Minibinder variants against a biotin/lipoyl-binding carrier protein

The target is a biotin/lipoyl-binding carrier protein from Actinomycetes.

Target sequence: MAARERVSHRYAAKRNPTSKETGMSDEIRAEMVANVWKITTEVGAEVSEGDTLVILESMKMEIPVVAESEGTVSRIAVNEGDVVQEGDLIAVIG

Starting binder sequence: SERLRRQVPPELRPRYDRMRAVGRRLIYEGASLTELLMRMREKYGGEPPEFFRIIQKVLVLDYIKIRRAMQ

Modelled complex:
Amino acid sequence: MAARERVSHRYAAKRNPTSKETGMSDEIRAEMVANVWKITTEVGAEVSEGDTLVILESMKMEIPVVAESEGTVSRIAVNEGDVVQEGDLIAVIG
Amino acid sequence: SERLRRQVPPELRPRYDRMRAVGRRLIYEGASLTELLMRMREKYGGEPPEFFRIIQKVLVLDYIKIRRAMQ
């Protein structure tokens, strides 16, 4: 049946699109080199814009990694103690 | 984010707005995220920790949004 088909599959598109135009959820990536100091969320958690997901540490400064929109945490791609580089995936919302 | 601002006690919201404006200016002037947060801590690190944390979160969001718009 297929996306190519039918019928009311629109309800699904309307009802639960966590993905927008891109077909992708919100990917939260590191903006700088840092250590992962604390993971403060978990897969399945409901979050809102501004909720802290992970705390990074760099140069003795704590850097909050925050959700950019509301949704459900579907993936956490890092572990406490990891070093991340700019561009590395940290979490996925939706 | 208005959600974050609502976490600020009403009497501190004008100060929050001024501090946020300082941070946003730094972003528009080309500060990296590290530089932004370091300079905000240097200038405002004496504020109550929970209040300062809210500022940090909103400025991280502002940084991301403004940098994407500049691209």
């Amino acid at each position: 049946m297929a996306a190519r088909e039918r019928v009311s599959h629109r309800y699904a598109a309307k009802r639960n699109p966590t993905s927008k135009e891109t077909g992708m959820s919100d990917e939260i990536r590191a903006e700088m080199v840092a250590n992962v100091w604390k993971i403060t969320t978990e897969v399945g958690a409901e979050v809102s814009e501004g909720d802290t997901l992970v705390i990074l540490e760099s140069m003795k400064m704590e850097i909050p990694v925050v959700a950019e929109s509301e949704g459900t945490v579907s993936r956490i791609a890092v572990n406490e103690g990891d070093v991340v580089q700019e561009g590395d995936l940290i979490a996925v919302i939706g | 984010s208005e959600r974050l601002r609502r976490q600020v006690p009403p009497e501190l919201r004008p100060r929050y707005d001024r501090m946020r404006a300082v941070g946003r200016r730094l972003i528009y002037e080309g500060a990296s995220l590290t530089e932004l947060l370091m300079r905000m801590r240097e200038k405002y690190g004496g504020e109550p920790p929970e209040f300062f944390r809210i500022i940090q979160k909103v400025l991280v969001l502002d940084y991301i949004k403004i940098r994407r718009a500049m691209q």

All structures here are predicted, and every effect on binding is computed from them rather than measured.

The starting binder is the first baseline, the best design so far on which each mutation is made. Its Leu61, in helix 4, rests against the target's Glu49, Val66 and Glu68. Does Leu61 to Gln favour binding or disfavour it? The prediction disfavours it strongly. The binder can no longer be placed on the target with confidence, so no new contacts can be described. A polar amide is probably a poor partner for Val66 and the hydrocarbon stems of the glutamates. Leu61 stays.

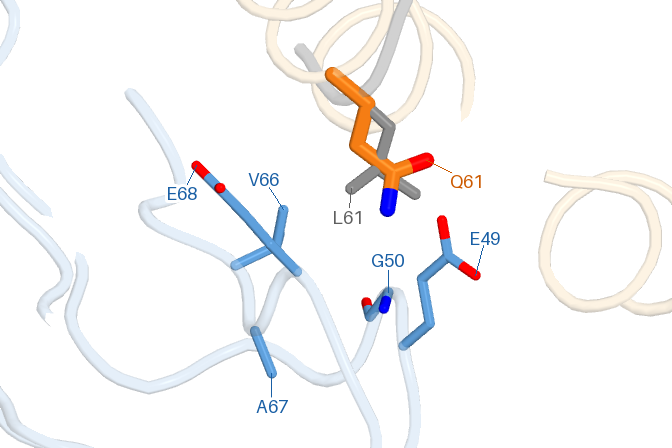
Binder Leu61 to Gln, with the old side chain in gray, the new one in orange, and target Glu49, Val66, Glu68 and their neighbours in blue. Throughout, dashed lines are the polar contacts of just the one model drawn; a bond that most other predictions lack is treated as absent in the text.

Binder Lys65, a turn further along helix 4, makes no lasting contact with the target. How should the Lys65 to Arg design rank against the baseline? Above it in predicted binding. Arg65 forms a salt bridge with target Glu49 and a hydrogen bond to the backbone of target Glu68. Its broad guanidinium group can donate hydrogen bonds in several directions, which may let it link groups that lysine does not. Binder Lys57 loses contact with target Pro64, and binder Ile64 with target Glu68, but the trade appears worthwhile. Arg65 joins the baseline.

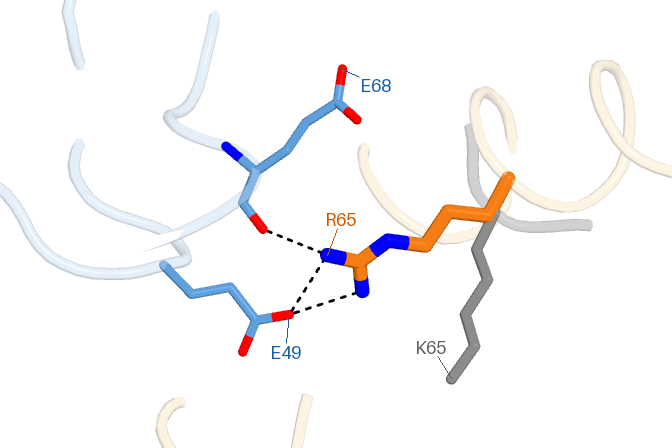
Binder Lys65 to Arg, shown with target Glu49 and Glu68.

With binder Arg65 now linking target Glu49 and Glu68, does Arg65 to Asn reduce affinity? Yes, predicted affinity decreases. Asn65 has no stable partner on the target, and the return of binder Ile64 to target Glu68 does not compensate. Asparagine can form hydrogen bonds, but it is uncharged and probably too short to cross this gap. The baseline keeps Arg65.

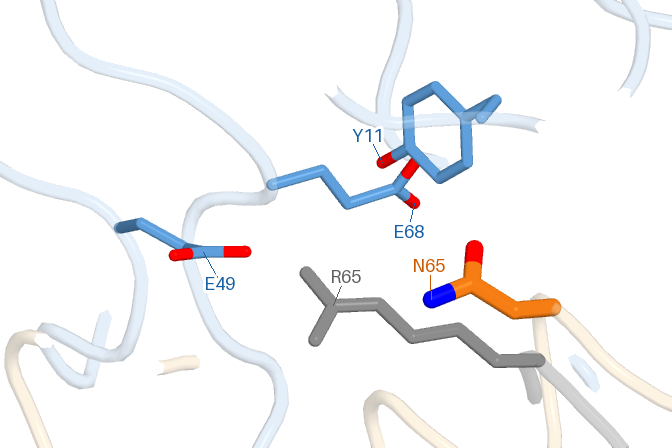
Binder Arg65 to Asn, shown with target Tyr11, Glu49 and Glu68.

In helix 1, binder Arg3 lies against the target's Ser48, donates a hydrogen bond to the backbone of its Glu49 and forms a salt bridge with its Asp51. Judge the Arg3 to Phe design: does binding drop? Yes, it is predicted to drop. Phe3 retains only the contact with Ser48. A phenyl ring offers neither a charge nor a hydrogen bond donor, which likely makes it a weaker match for this acidic loop. Arg3 is retained.

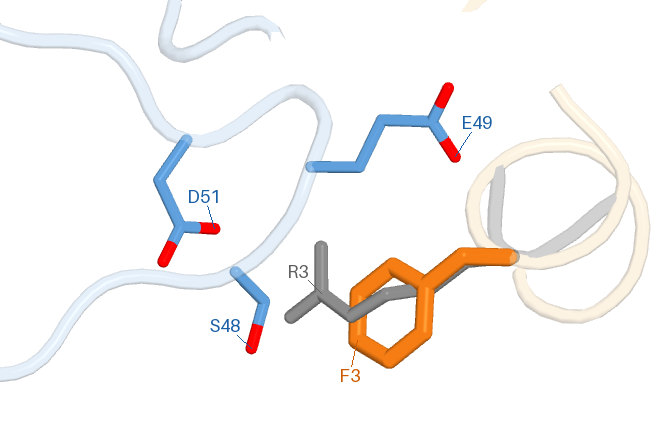
Binder Arg3 to Phe, shown with target Ser48, Glu49 and Asp51.

Gly45 sits in a binder loop and has no consistent contact with the target. Does Gly45 to Ala help binding or hinder it? Neither, the prediction suggests. Ala45 does not engage the target either, and the loop seems able to accept a methyl group and some loss of flexibility. The baseline is unchanged.

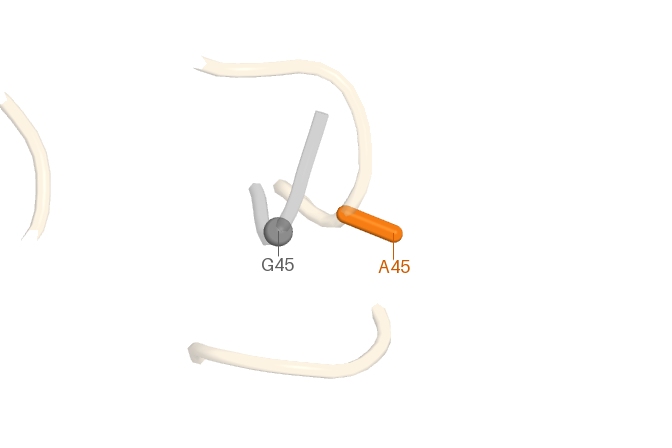
Binder Gly45 to Ala, with no target residue near enough to be drawn.

Binder Arg41, in helix 3, leans on target Met61. Where should the Arg41 to Leu design rank against the baseline? About level in computed binding. Leu41 only grazes Met61. A hydrophobic side chain might seem a natural partner for methionine, but leucine is shorter than arginine and apparently brings too little of its surface within reach to gain anything. Arg41 stays.

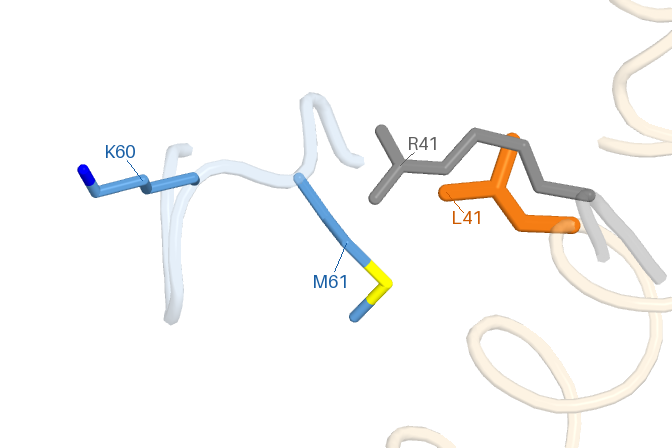
Binder Arg41 to Leu, shown with target Lys60 and Met61.

Binder Met38, also in helix 3, touches the same target Met61. Does Met38 to Arg reduce affinity? No, modelled affinity seems steady. Arg38 makes only glancing contact with Met61. Since thinning this contact and adding a charge change so little, the position probably contributes little to the interface. The mutation is not carried forward.

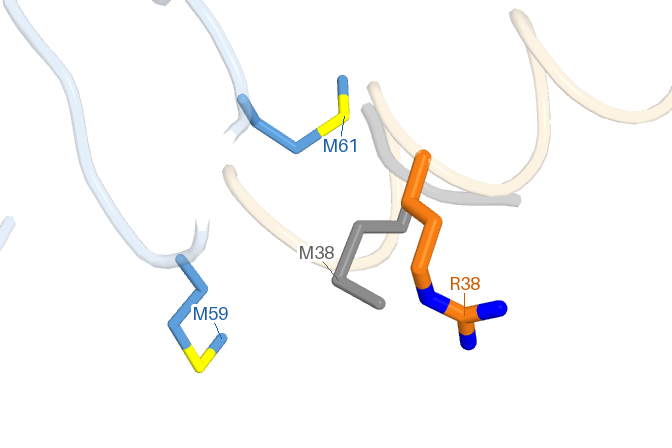
Binder Met38 to Arg, shown with target Met59 and Met61.

Binder Ala21 lies in helix 2, without a regular partner on the target. Consider the Ala21 to Arg design: does binding fall? No, it is expected to hold steady. Arg21 finds no partner either. Although the target site is rich in acidic residues, extra positive charge seems of little use unless it is placed to meet one. Ala21 remains.

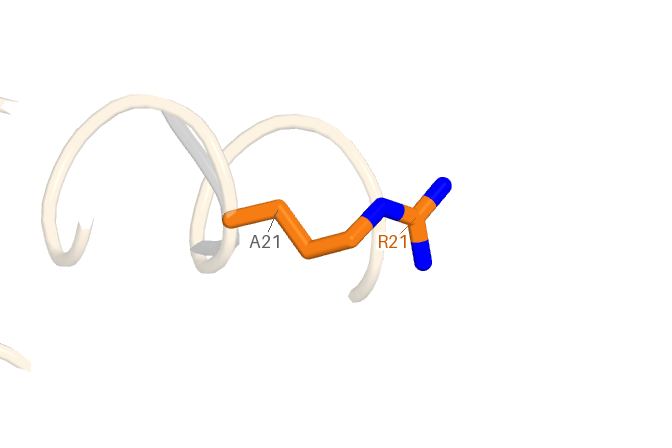
Binder Ala21 to Arg, with the old binder laid onto the new pose and no target residue close enough to be drawn.

Back in helix 3, binder Thr34 sits against target Met32. Does Thr34 to Ala favour binding or disfavour it? It favours binding in the prediction. Ala34 keeps the contact with Met32 and also meets target Met59. Elsewhere, binder Met38 gains contact with target Met59, and binder Lys57 returns to target Pro64. Removing threonine's branch and hydroxyl may let the helix settle more snugly against the methionines. Ala34 joins Arg65 in the baseline.

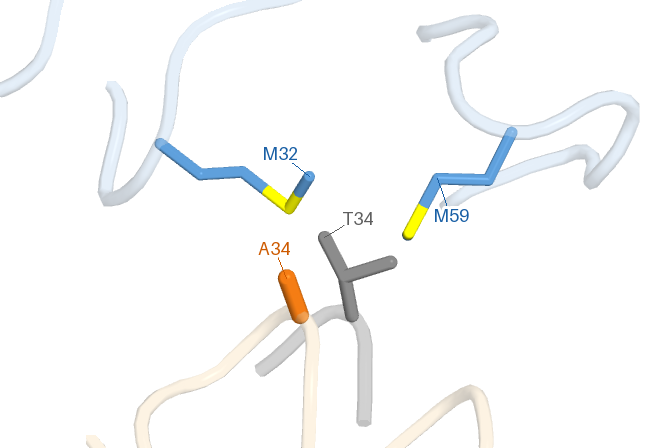
Binder Thr34 to Ala, shown with target Met32 and Met59.

Binder Val60, in helix 4, just brushes target Pro64 and Val66. How should the Val60 to Leu design be ranked? Roughly level with the baseline in predicted binding. Leu60 lightly touches Pro64 alone, while binder Lys57 gains a hydrogen bond to target Thr52. The larger side chain apparently fits this strand no better, and the added hydrogen bond brings no clear net benefit. Val60 is kept.

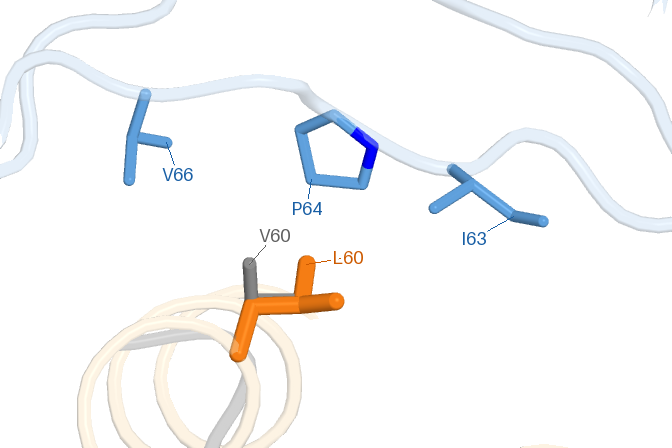
Binder Val60 to Leu, shown with target Ile63, Pro64 and Val66.

Earlier in helix 4, binder Arg53 has no persistent contact with the target. Does Arg53 to Tyr lower affinity? Yes, computed affinity decreases. Tyr53 forms a hydrogen bond with target Thr52, but binder Ala34 and Met38 both lose touch with target Met59. Accommodating tyrosine in this orientation may shift helix 3 on the methionine patch, at a cost the hydrogen bond cannot repay. The mutation is set aside.

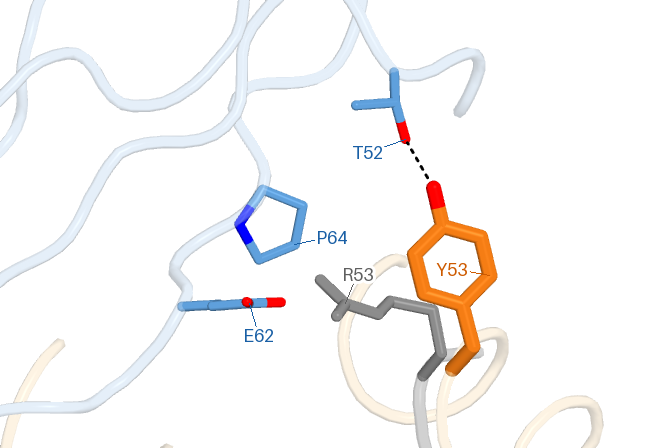
Binder Arg53 to Tyr, shown with target Thr52, Glu62 and Pro64.

Binder Leu61 still nestles among target Glu49, Val66 and Glu68. Judge the Leu61 to Ala design: does binding drop? Yes, predicted binding drops sharply. No reliable arrangement of the complex emerges. Alanine is nonpolar and suits a helix, but its methyl group probably leaves most of leucine's space empty. Together with the glutamine result, this suggests that the position needs both bulk and hydrophobic character. Leu61 remains in place.

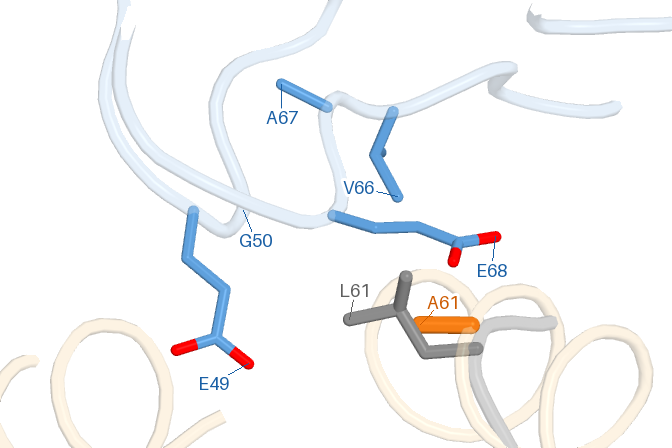
Binder Leu61 to Ala, shown with target Glu49, Val66 and Glu68.

In helix 3, binder Leu33 lies against target Glu31 and Met32. Does Leu33 to Trp strengthen binding or weaken it? It is predicted to weaken it greatly. Trp33 touches the same target residues, while binder Leu37 gains contact with target Met59 and binder Gln56 with target Pro64. These contacts do not explain the loss, though the large indole ring may be hard to fit against this target loop. The baseline keeps Leu33.

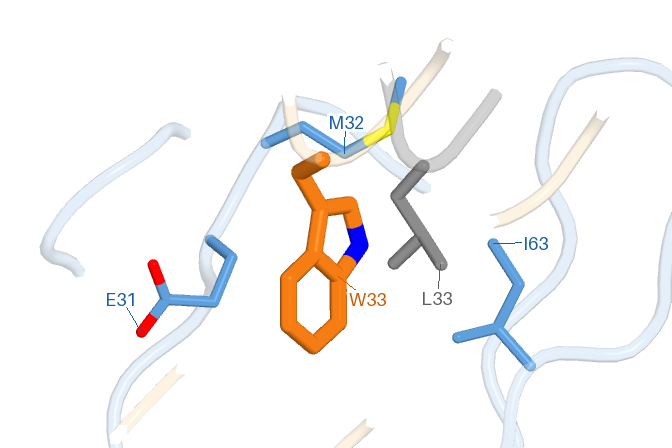
Binder Leu33 to Trp, shown with target Glu31, Met32 and Ile63.

Binder Leu61 to Ile changes the branching of the side chain that meets target Glu49, Val66 and Glu68. Where should this design rank against the baseline? Below it in modelled binding. Ile61 reaches Glu49 and Val66 but not Glu68, and binder Lys57 loses target Pro64. The predicted penalty is milder than with glutamine or alanine, so hydrophobic bulk seems to preserve part of the fit, while leucine's branch, further from the backbone, probably completes it. Leu61 is retained.

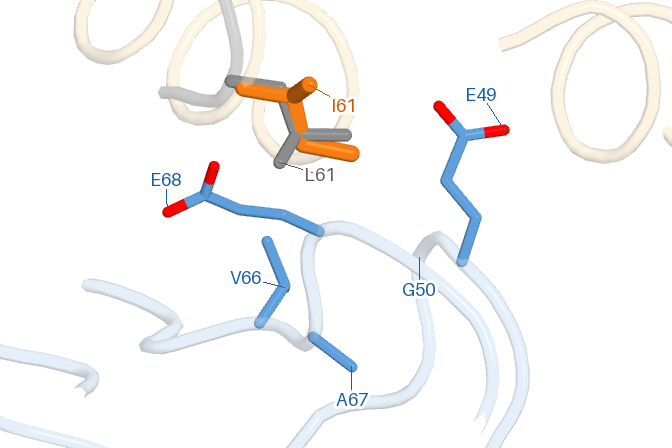
Binder Leu61 to Ile, shown with target Glu49, Val66 and Glu68.

Binder Arg65 continues to pair with target Glu49 and the backbone of target Glu68. Does Arg65 to Asp reduce affinity? Yes, expected affinity falls steeply. Asp65 makes no sustained contact with the target. Binder Ile64 regains target Glu68, but binder Ala34 and Met38 lose target Met59. Beyond removing arginine's interactions, aspartate puts a negative charge near the target's glutamates, and repulsion could explain why this setback is larger than with neutral asparagine. Arg65 stays.

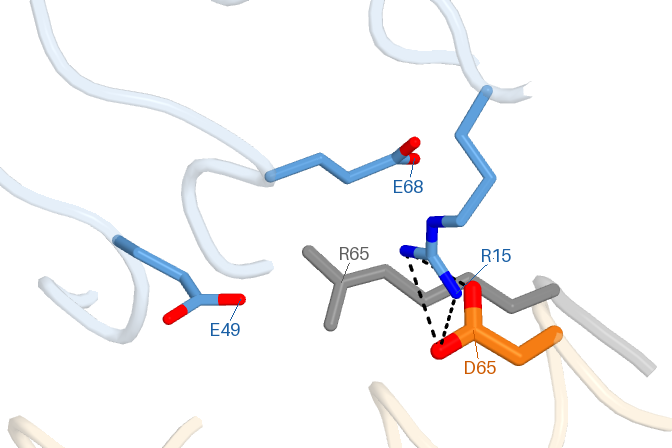
Binder Arg65 to Asp, shown with target Arg15, Glu49 and Glu68.

In the baseline, Arg53 of binder helix 4 still lacks a steady partner on the target. Weigh the Arg53 to Trp design: does binding drop? No, it is predicted to climb. Trp53 lies against target Arg4, Ile55, Glu62 and Pro64. Binder Gln56 also gains a hydrogen bond to the backbone of target Glu62 and a contact with target Pro64. The broad indole probably covers a patch of nonpolar side chains and charged residues' hydrocarbon stems that tyrosine's smaller ring does not settle onto. Trp53 enters the baseline.

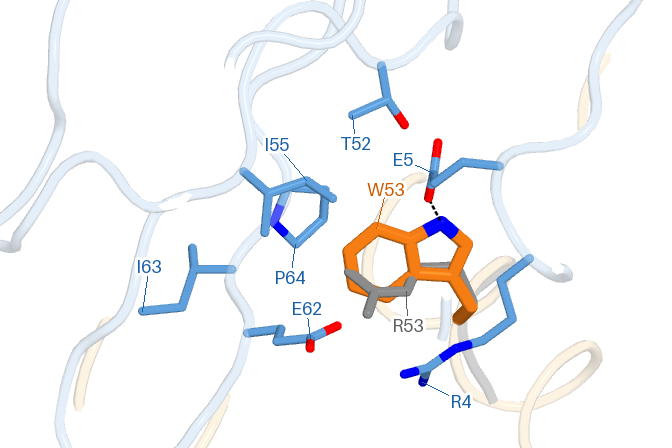
Binder Arg53 to Trp, with the old binder laid onto the new pose, shown with target residues including Arg4, Ile55, Glu62 and Pro64.

The best design overall carries Thr34 to Ala, Arg53 to Trp and Lys65 to Arg. It ranks far above the starting binder in predicted binding, and its interface is modelled with confidence.

Final binder sequence: SERLRRQVPPELRPRYDRMRAVGRRLIYEGASLAELLMRMREKYGGEPPEFFWIIQKVLVLDYIRIRRAMQ

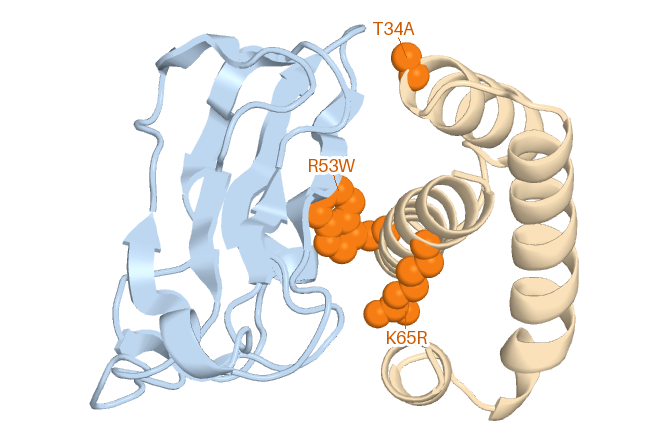
The whole final complex, with the target in pale blue, the binder in pale orange and the changed side chains Ala34, Trp53 and Arg65 as orange spheres.

Against this target, the predictions favour closely fitted nonpolar side chains together with well-placed arginines. On binder helix 4, position 61 calls for leucine against target Glu49, Val66 and Glu68: isoleucine is worse, and alanine and glutamine are far worse. Binder position 53 favours tryptophan over the patch around target Ile55 and Pro64, whereas tyrosine does worse than the original arginine. On helix 3, which faces the target's methionines, the smaller of the options tried is preferred at positions 33 and 34, leucine over tryptophan and alanine over threonine.

For the target's acidic loops, the predictions favour arginine at binder positions 3 and 65, where it combines a backbone hydrogen bond with a salt bridge, to target Asp51 and Glu49 respectively. Replacements that give up these interactions are best avoided, above all an acidic residue at position 65. The mutations tried at binder positions 21, 38, 41, 45 and 60 leave predicted binding about the same, so side-chain choice appears to matter most at positions 3, 33, 34, 53, 61 and 65.